Interviewer: The target is bS6, a protein of the small ribosomal subunit in bacteria. What is the site like?

Designer: It is mostly a face of beta strands with adjoining loops, mixing hydrophobic and charged side chains. All the structures and binding effects we discuss are computed, not measured.

Interviewer: The target sequence is: MKTKTTKATKTVKISKEIKTAETKPVVGVAHQYELVVVYPSSENELGAEKLISEKCKKRSLKVVSVDKWGTKTMAYEIKKQSRGYYLKLVIEGAAEAVQLLEKDLQMDDTMLRFLLIRI

The starting nanobody is: EVQLLESGGGEVQPGGSLRLSCAASGFTLIGDSVHWYRQAPGKQREWVSTIFDGVFQLYASSVKGRFTISRDNAKNTLYLQMSSLRAEDTAVYYCAKSVYDYEGLGQEWYWGQGTLVTVKP

The two are predicted to dock like this:
Amino acid sequence: MKTKTTKATKTVKISKEIKTAETKPVVGVAHQYELVVVYPSSENELGAEKLISEKCKKRSLKVVSVDKWGTKTMAYEIKKQSRGYYLKLVIEGAAEAVQLLEKDLQMDDTMLRFLLIRI
Amino acid sequence: EVQLLESGGGEVQPGGSLRLSCAASGFTLIGDSVHWYRQAPGKQREWVSTIFDGVFQLYASSVKGRFTISRDNAKNTLYLQMSSLRAEDTAVYYCAKSVYDYEGLGQEWYWGQGTLVTVKP
């Protein structure tokens, strides 16, 4: 049985009481992030751009720019696919909104890979 | 077990060049997202460069055009070629790897110990 690996990084202690989950104030300073997403190769590249843009808008994140890298051969097979459609975005918003987007992307069964880095 | 070991740091004059290496074990560099970060004295660790999906090189704006990230799959080693170095590039440079875990543990990061680069003013 393979148990989960132990994290190598010490987690910063953040003992925030979370009793008020009903209302989420927008308090964080906006930051910019690079987001690269890889979707399955498809005949409709614009569909991928709309899909990721809608996910960002759902979380009140501003899409600052989109750079279409196109369909590329991946370094290895992901979900039985050897090619993917790559988009690079610069997005802007509060860290809390970006954390929610990250979870949305992790839960997206059509997503092959993504990278999200604060710049 | 994932291990990352940086080397190649040292002192260099402004305008000079230096190549950092990061030897990886416990995984292959093919297809993984691997990164260079740096931390200057008194500052927060900042992102420098990434090879995403083994294919794409991404750079922070402060180093774009001066730094080149690359890898050697046969040696399972990540490199950072630094040129046109400036005093503000002085920092401890860290190699890192990020991994997603579907079992709800979220994204995990593995860090090397760091290698010091000093650009003499």

What does S33A+F56M do?

Designer: The modelled interaction gets stronger, and this mutant becomes the baseline. In CDR2, F56 lies against target W69, K72 and Y86; methionine trades K72 for V36, perhaps because it can flex toward the sheet. In CDR1, residue 33 goes from grazing target R113 to grazing L115. The binder shifts, and its D32 gains bonds to target Y76 and R113. Either change could be responsible.

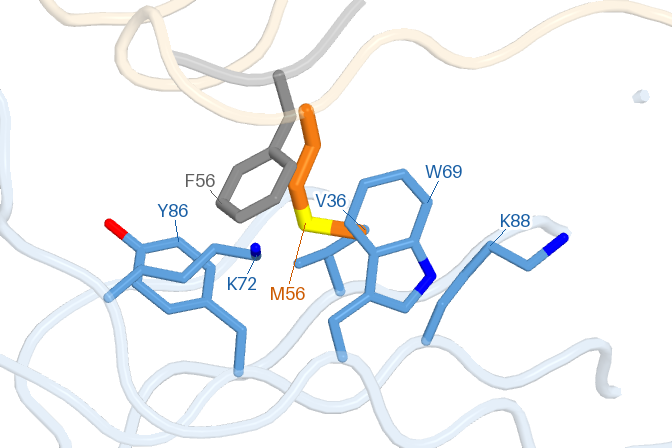
F56M is shown with the old side chain gray, the new one orange, and target V36, W69, K72, Y86 and K88 blue. Throughout, dashed lines are the polar contacts of just the one model drawn; the discussion ignores those that don't recur across predictions.

Interviewer: What about G31E, in CDR1?

Designer: It is predicted to be tolerated, without benefit, so the baseline stays. Glycine only brushes target A75 and Y76, whereas E31 rests on Y76 and makes a backbone hydrogen bond to it. Binder D32 loses its bonds to Y76 and R113, which may cancel the gain.

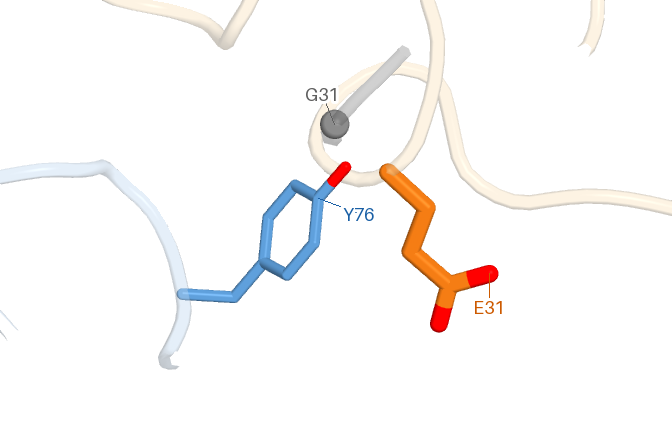
G31E is shown beside target Y76, with the old binder laid onto the new pose.

Interviewer: And G54D+M56F, in CDR2?

Designer: That mutant is less likely to bind, by the model, and is dropped. Residue 54 has no lasting target contact either way. Phenylalanine again takes target K72 in place of V36, the binder moves, and its D32 loses the salt bridge to target R113.

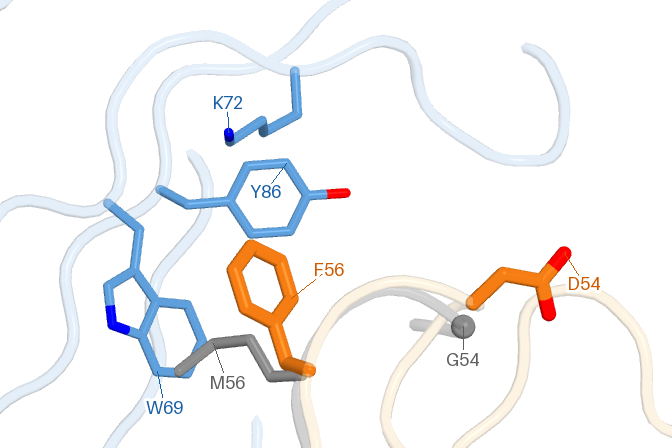
G54D+M56F is shown with target W69, K72 and Y86, the old binder overlaid on the new pose.

Interviewer: How does V55W fare in the same loop?

Designer: It is predicted to be advantageous and joins the baseline. Valine already touches target K72 and Y86. Tryptophan keeps both and reaches W69, so its broad ring probably covers this aromatic patch more fully.

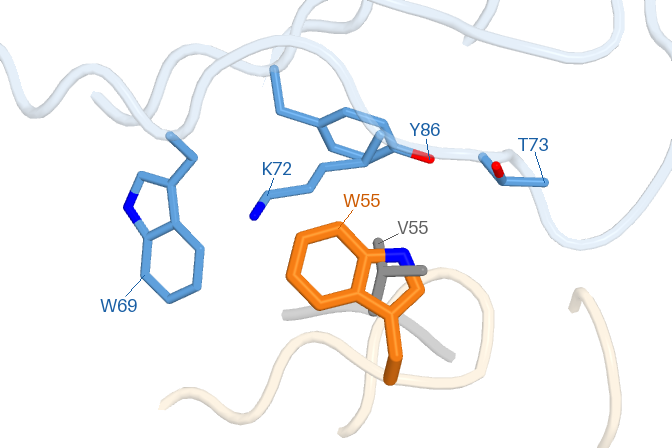
V55W is shown among target W69, K72, T73 and Y86.

Interviewer: What happens with G106R, in CDR3?

Designer: The modelled interaction strengthens, so arginine is carried forward. Glycine scarcely reaches Q106 on a target helix, while arginine lies against it. The gain may come from that packing, as no salt bridge appears, though contacts around target R113 also rearrange.

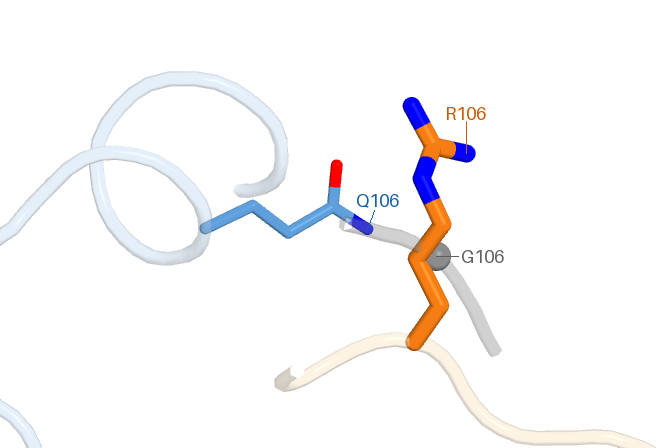
Binder change G106R is shown beside target Q106.

Interviewer: And Y100D, also in CDR3?

Designer: This is predicted to be damaging, and tyrosine stays. Y100 leans on target R113 and hydrogen-bonds to the backbone of F114. Aspartate hardly reaches either, suggesting that a charge opposite to arginine's cannot replace the ring's reach and surface.

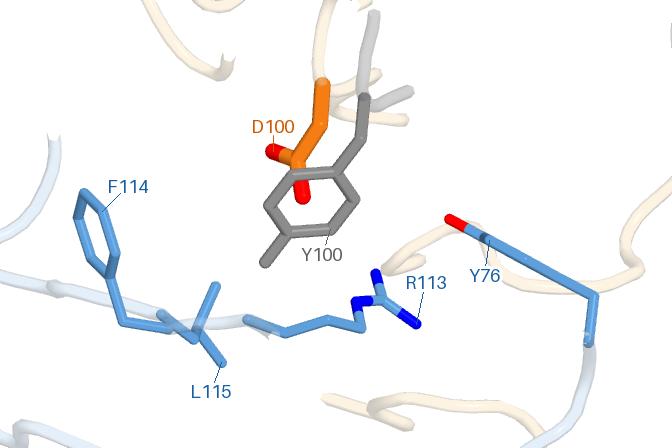
Y100D is shown with target Y76, R113, F114 and L115.

Interviewer: What does G31Y give?

Designer: Predicted binding is about the same, so glycine remains. Tyrosine turns a glancing contact with target A75 into packing against A75 and Y76, but binder D53 stops packing on A75. Extra contact here seems to buy little.

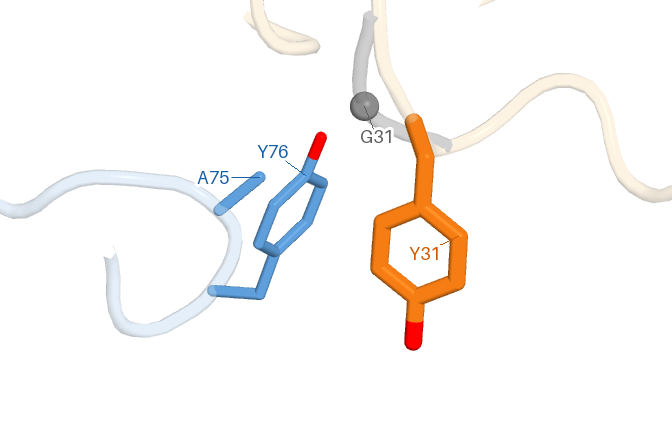
G31Y is shown next to target A75 and Y76.

Interviewer: How about L105D, in CDR3?

Designer: The modelled interaction gets far weaker, and the baseline keeps leucine. It nestles among target Q106, M111, R113 and F114, whereas aspartate makes only a backbone hydrogen bond to Q106. The binder shifts, and its Y100 and G104 lose their hydrogen bonds. A short, charged group probably suits this partly hydrophobic patch poorly.

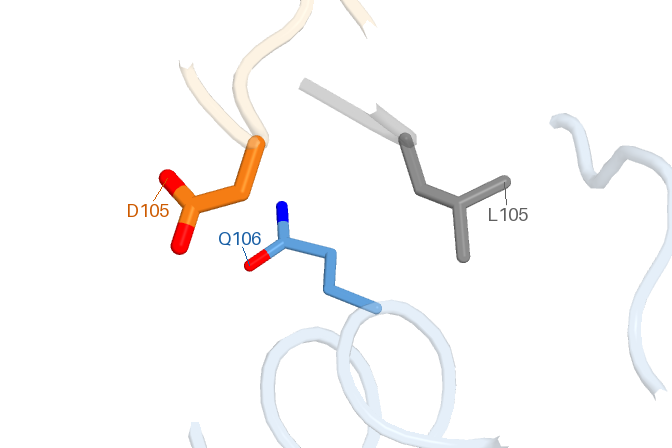
L105D is shown with target Q106, the old binder superposed on the new pose.

Interviewer: What does M56F do alone?

Designer: It makes binding less likely, by the model, so methionine stays. M56 sits on target V36 and W69. Phenylalanine leaves V36 for K72 and Y86, while binder W55 loses its packing on W69 and Y86. The neighboring rings may compete for one surface.

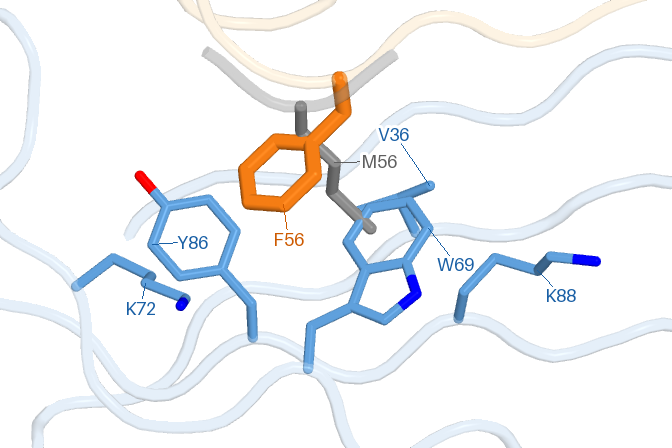
M56F is shown with target V36, W69, K72, Y86 and K88.

Interviewer: And D53M+Q57W, in CDR2?

Designer: The pair is predicted to be damaging and is set aside. D53 hydrogen-bonds to target Y86 and the backbone of A75; methionine touches Y86 and R113 but makes neither bond. Q57 skims target W69, and tryptophan finds no stable partner. The lost bonds are a plausible cause, though the changes aren't separated.

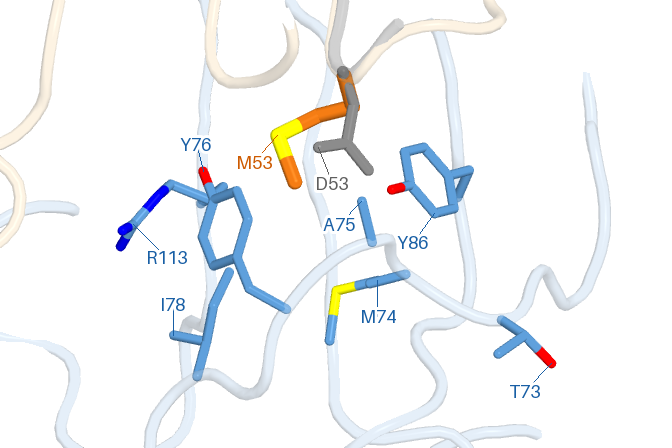
D53M is shown with target residues including A75, Y86 and R113.

Interviewer: What about M56L?

Designer: The modelled interaction weakens, leaving the baseline as it is. Leucine touches target V36 and W69 just as methionine does, and binder D53 loses its packing on target Y86. These contacts don't really explain the drop.

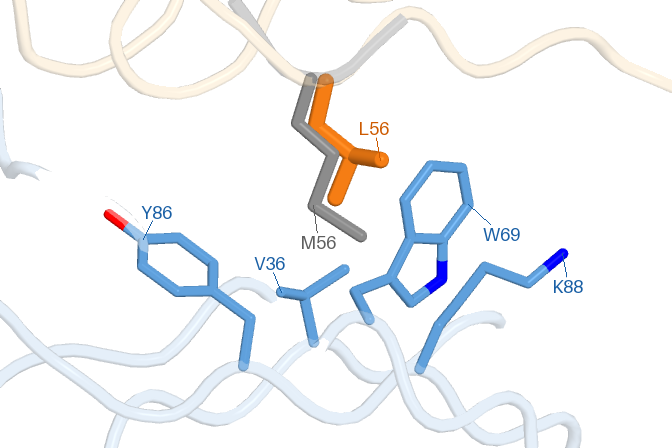
M56L is shown against target V36, W69, Y86 and K88.

Interviewer: How does D53F+L105Y come out?

Designer: It is far less likely to bind, by the model, and neither change is kept. F53 lies against target M74, I78, Y86 and R113 but lacks aspartate's hydrogen bonds. Y105 gives up leucine's packing and merely grazes target Q106, perhaps because its ring doesn't fit. Both losses may contribute.

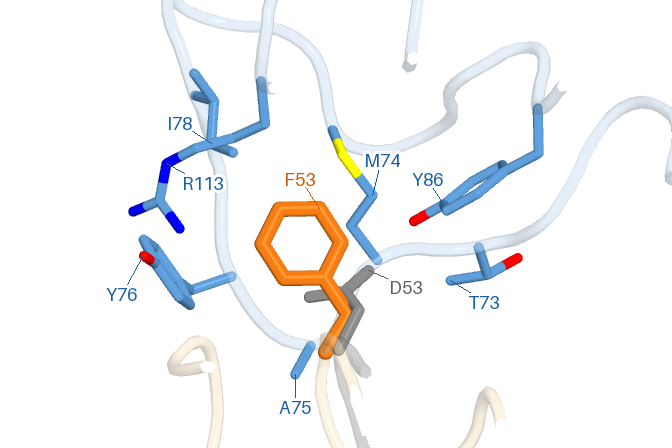
D53F is shown with target residues including M74, I78, Y86 and R113.

Interviewer: And M56F+Y100W?

Designer: Predicted binding is weaker, so the baseline holds. W100 preserves tyrosine's contacts and adds packing on target F114 and L115. F56 again leaves target V36, and binder W55 loses packing. Since M56F is unfavorable alone, tryptophan's own effect remains unclear.

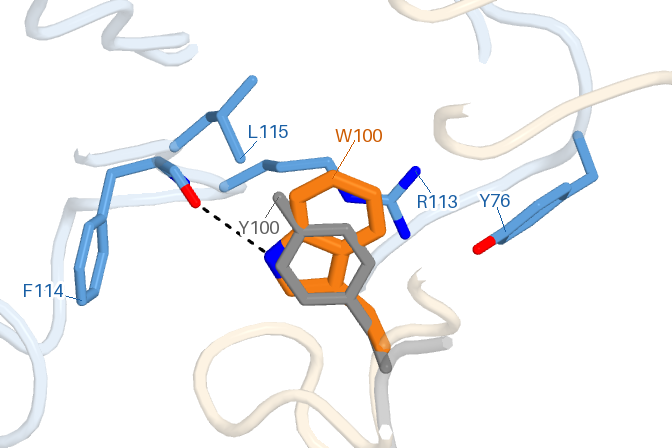
Y100W is shown with target Y76, R113, F114 and L115.

Interviewer: What comes of D53I+R106L?

Designer: It is predicted to be severely damaging and is discarded. Isoleucine exchanges aspartate's hydrogen bonds for packing on target M74, Y76, I78, Y86 and R113. Leucine only brushes target E102 and Q106, losing arginine's closer contact. The binder also repositions, and neither change can be singled out.

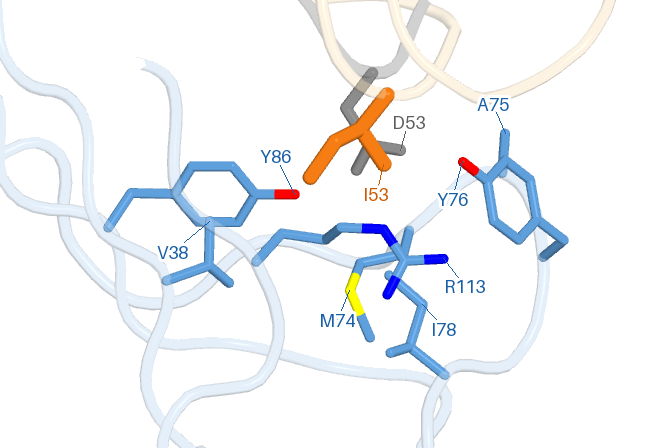
D53I is shown with target residues including M74, Y76, I78, Y86 and R113.

Interviewer: What about D53V+Y100E?

Designer: The modelled interaction becomes much weaker, so both are left behind. Valine touches target Y86 and R113 without aspartate's hydrogen bonds. Glutamate hardly meets R113 and loses tyrosine's bond to the target backbone. As the binder shifts, its D32 also lets go of target Y76.

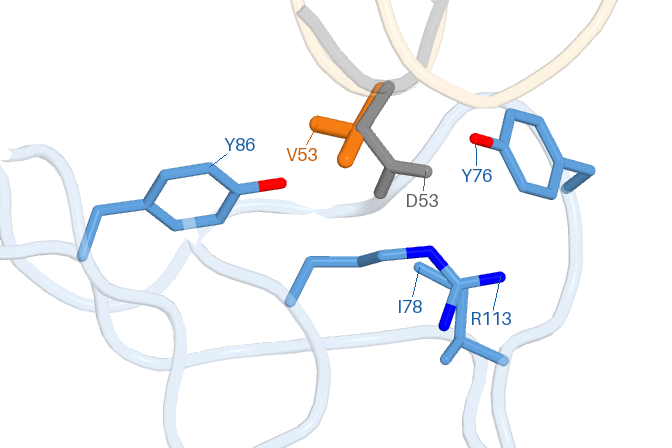
D53V is shown with target Y76, I78, Y86 and R113, the old binder laid onto the new pose.

Interviewer: And Y100S?

Designer: Binding is less likely, by the model, and tyrosine is retained. Serine holds no steady contact where tyrosine engages target R113 and F114, and the pose moves. With serine and aspartate both unfavorable, lost reach seems a better explanation than charge.

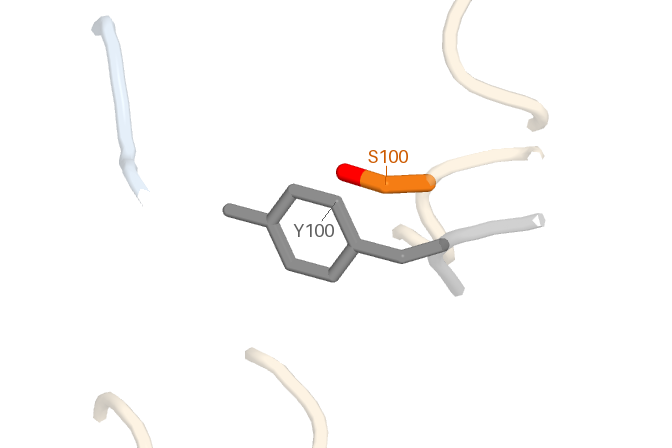
Y100S is shown with the old binder overlaid on the new pose and no target residue near enough to draw.

Interviewer: What does H35V+M56V do?

Designer: The prediction is that it is very damaging, so it isn't adopted. In CDR1, H35 lightly touches target L115 and I117, and valine skims only I117. V56 keeps target W69 but loses V36, possibly for lack of length. Binder F52 also loses packing on target V38 and Y86. Each change's share is unknown.

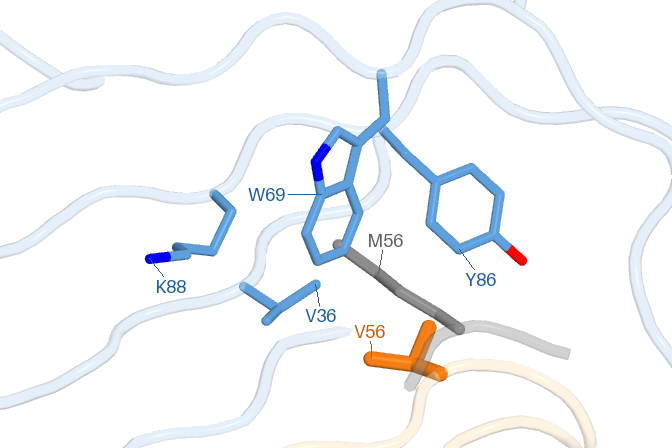
M56V is shown with target V36, W69, Y86 and K88.

Interviewer: And M56L+Y102D?

Designer: By the model, it is much less likely to bind, and the baseline stands. L56 retains target V36 and W69, while residue 102 in CDR3 loses a faint contact with target R113. The drop exceeds that of M56L alone, which implicates Y102D, but so slight a contact hardly explains it.

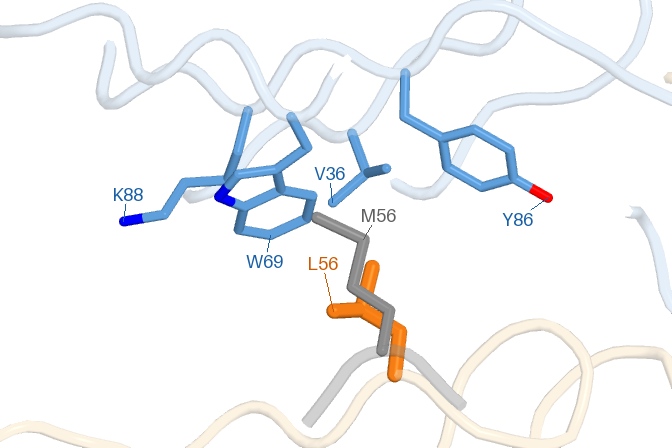
M56L is shown beside target V36, W69, Y86 and K88.

Interviewer: Which design is best overall?

Designer: The one carrying S33A+V55W+F56M+G106R. Its modelled interaction is far stronger than the start's, and its interface is predicted with confidence.

Its sequence is: EVQLLESGGGEVQPGGSLRLSCAASGFTLIGDAVHWYRQAPGKQREWVSTIFDGWMQLYASSVKGRFTISRDNAKNTLYLQMSSLRAEDTAVYYCAKSVYDYEGLRQEWYWGQGTLVTVKP

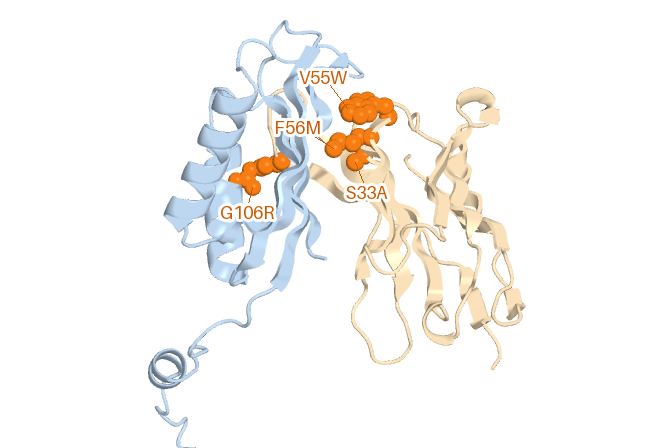
The whole complex is shown with the target pale blue, the binder pale orange, and side chains that differ from the start as orange spheres.

Interviewer: What does this target want from a binder?

Designer: In CDR2, the predictions favor a broad aromatic at 55 over target W69, K72 and Y86, and a flexible methionine at 56 reaching target V36. They also appear to favor a hydrogen-bonding aspartate at 53, although its hydrophobic replacements all come paired with other changes.

In CDR3, they favor tyrosine at 100 against target R113 and F114, leucine at 105 beside target M111, and arginine at 106 on target Q106. Binder Y102 seems worth keeping. Binder D32, W47 and F52 also carry the interface, but no mutant tests them.

The predictions argue against phenylalanine or leucine at binder position 56, short polar residues at 100, and aspartate at 105. Larger side chains at 31 are tolerated but bring no predicted gain.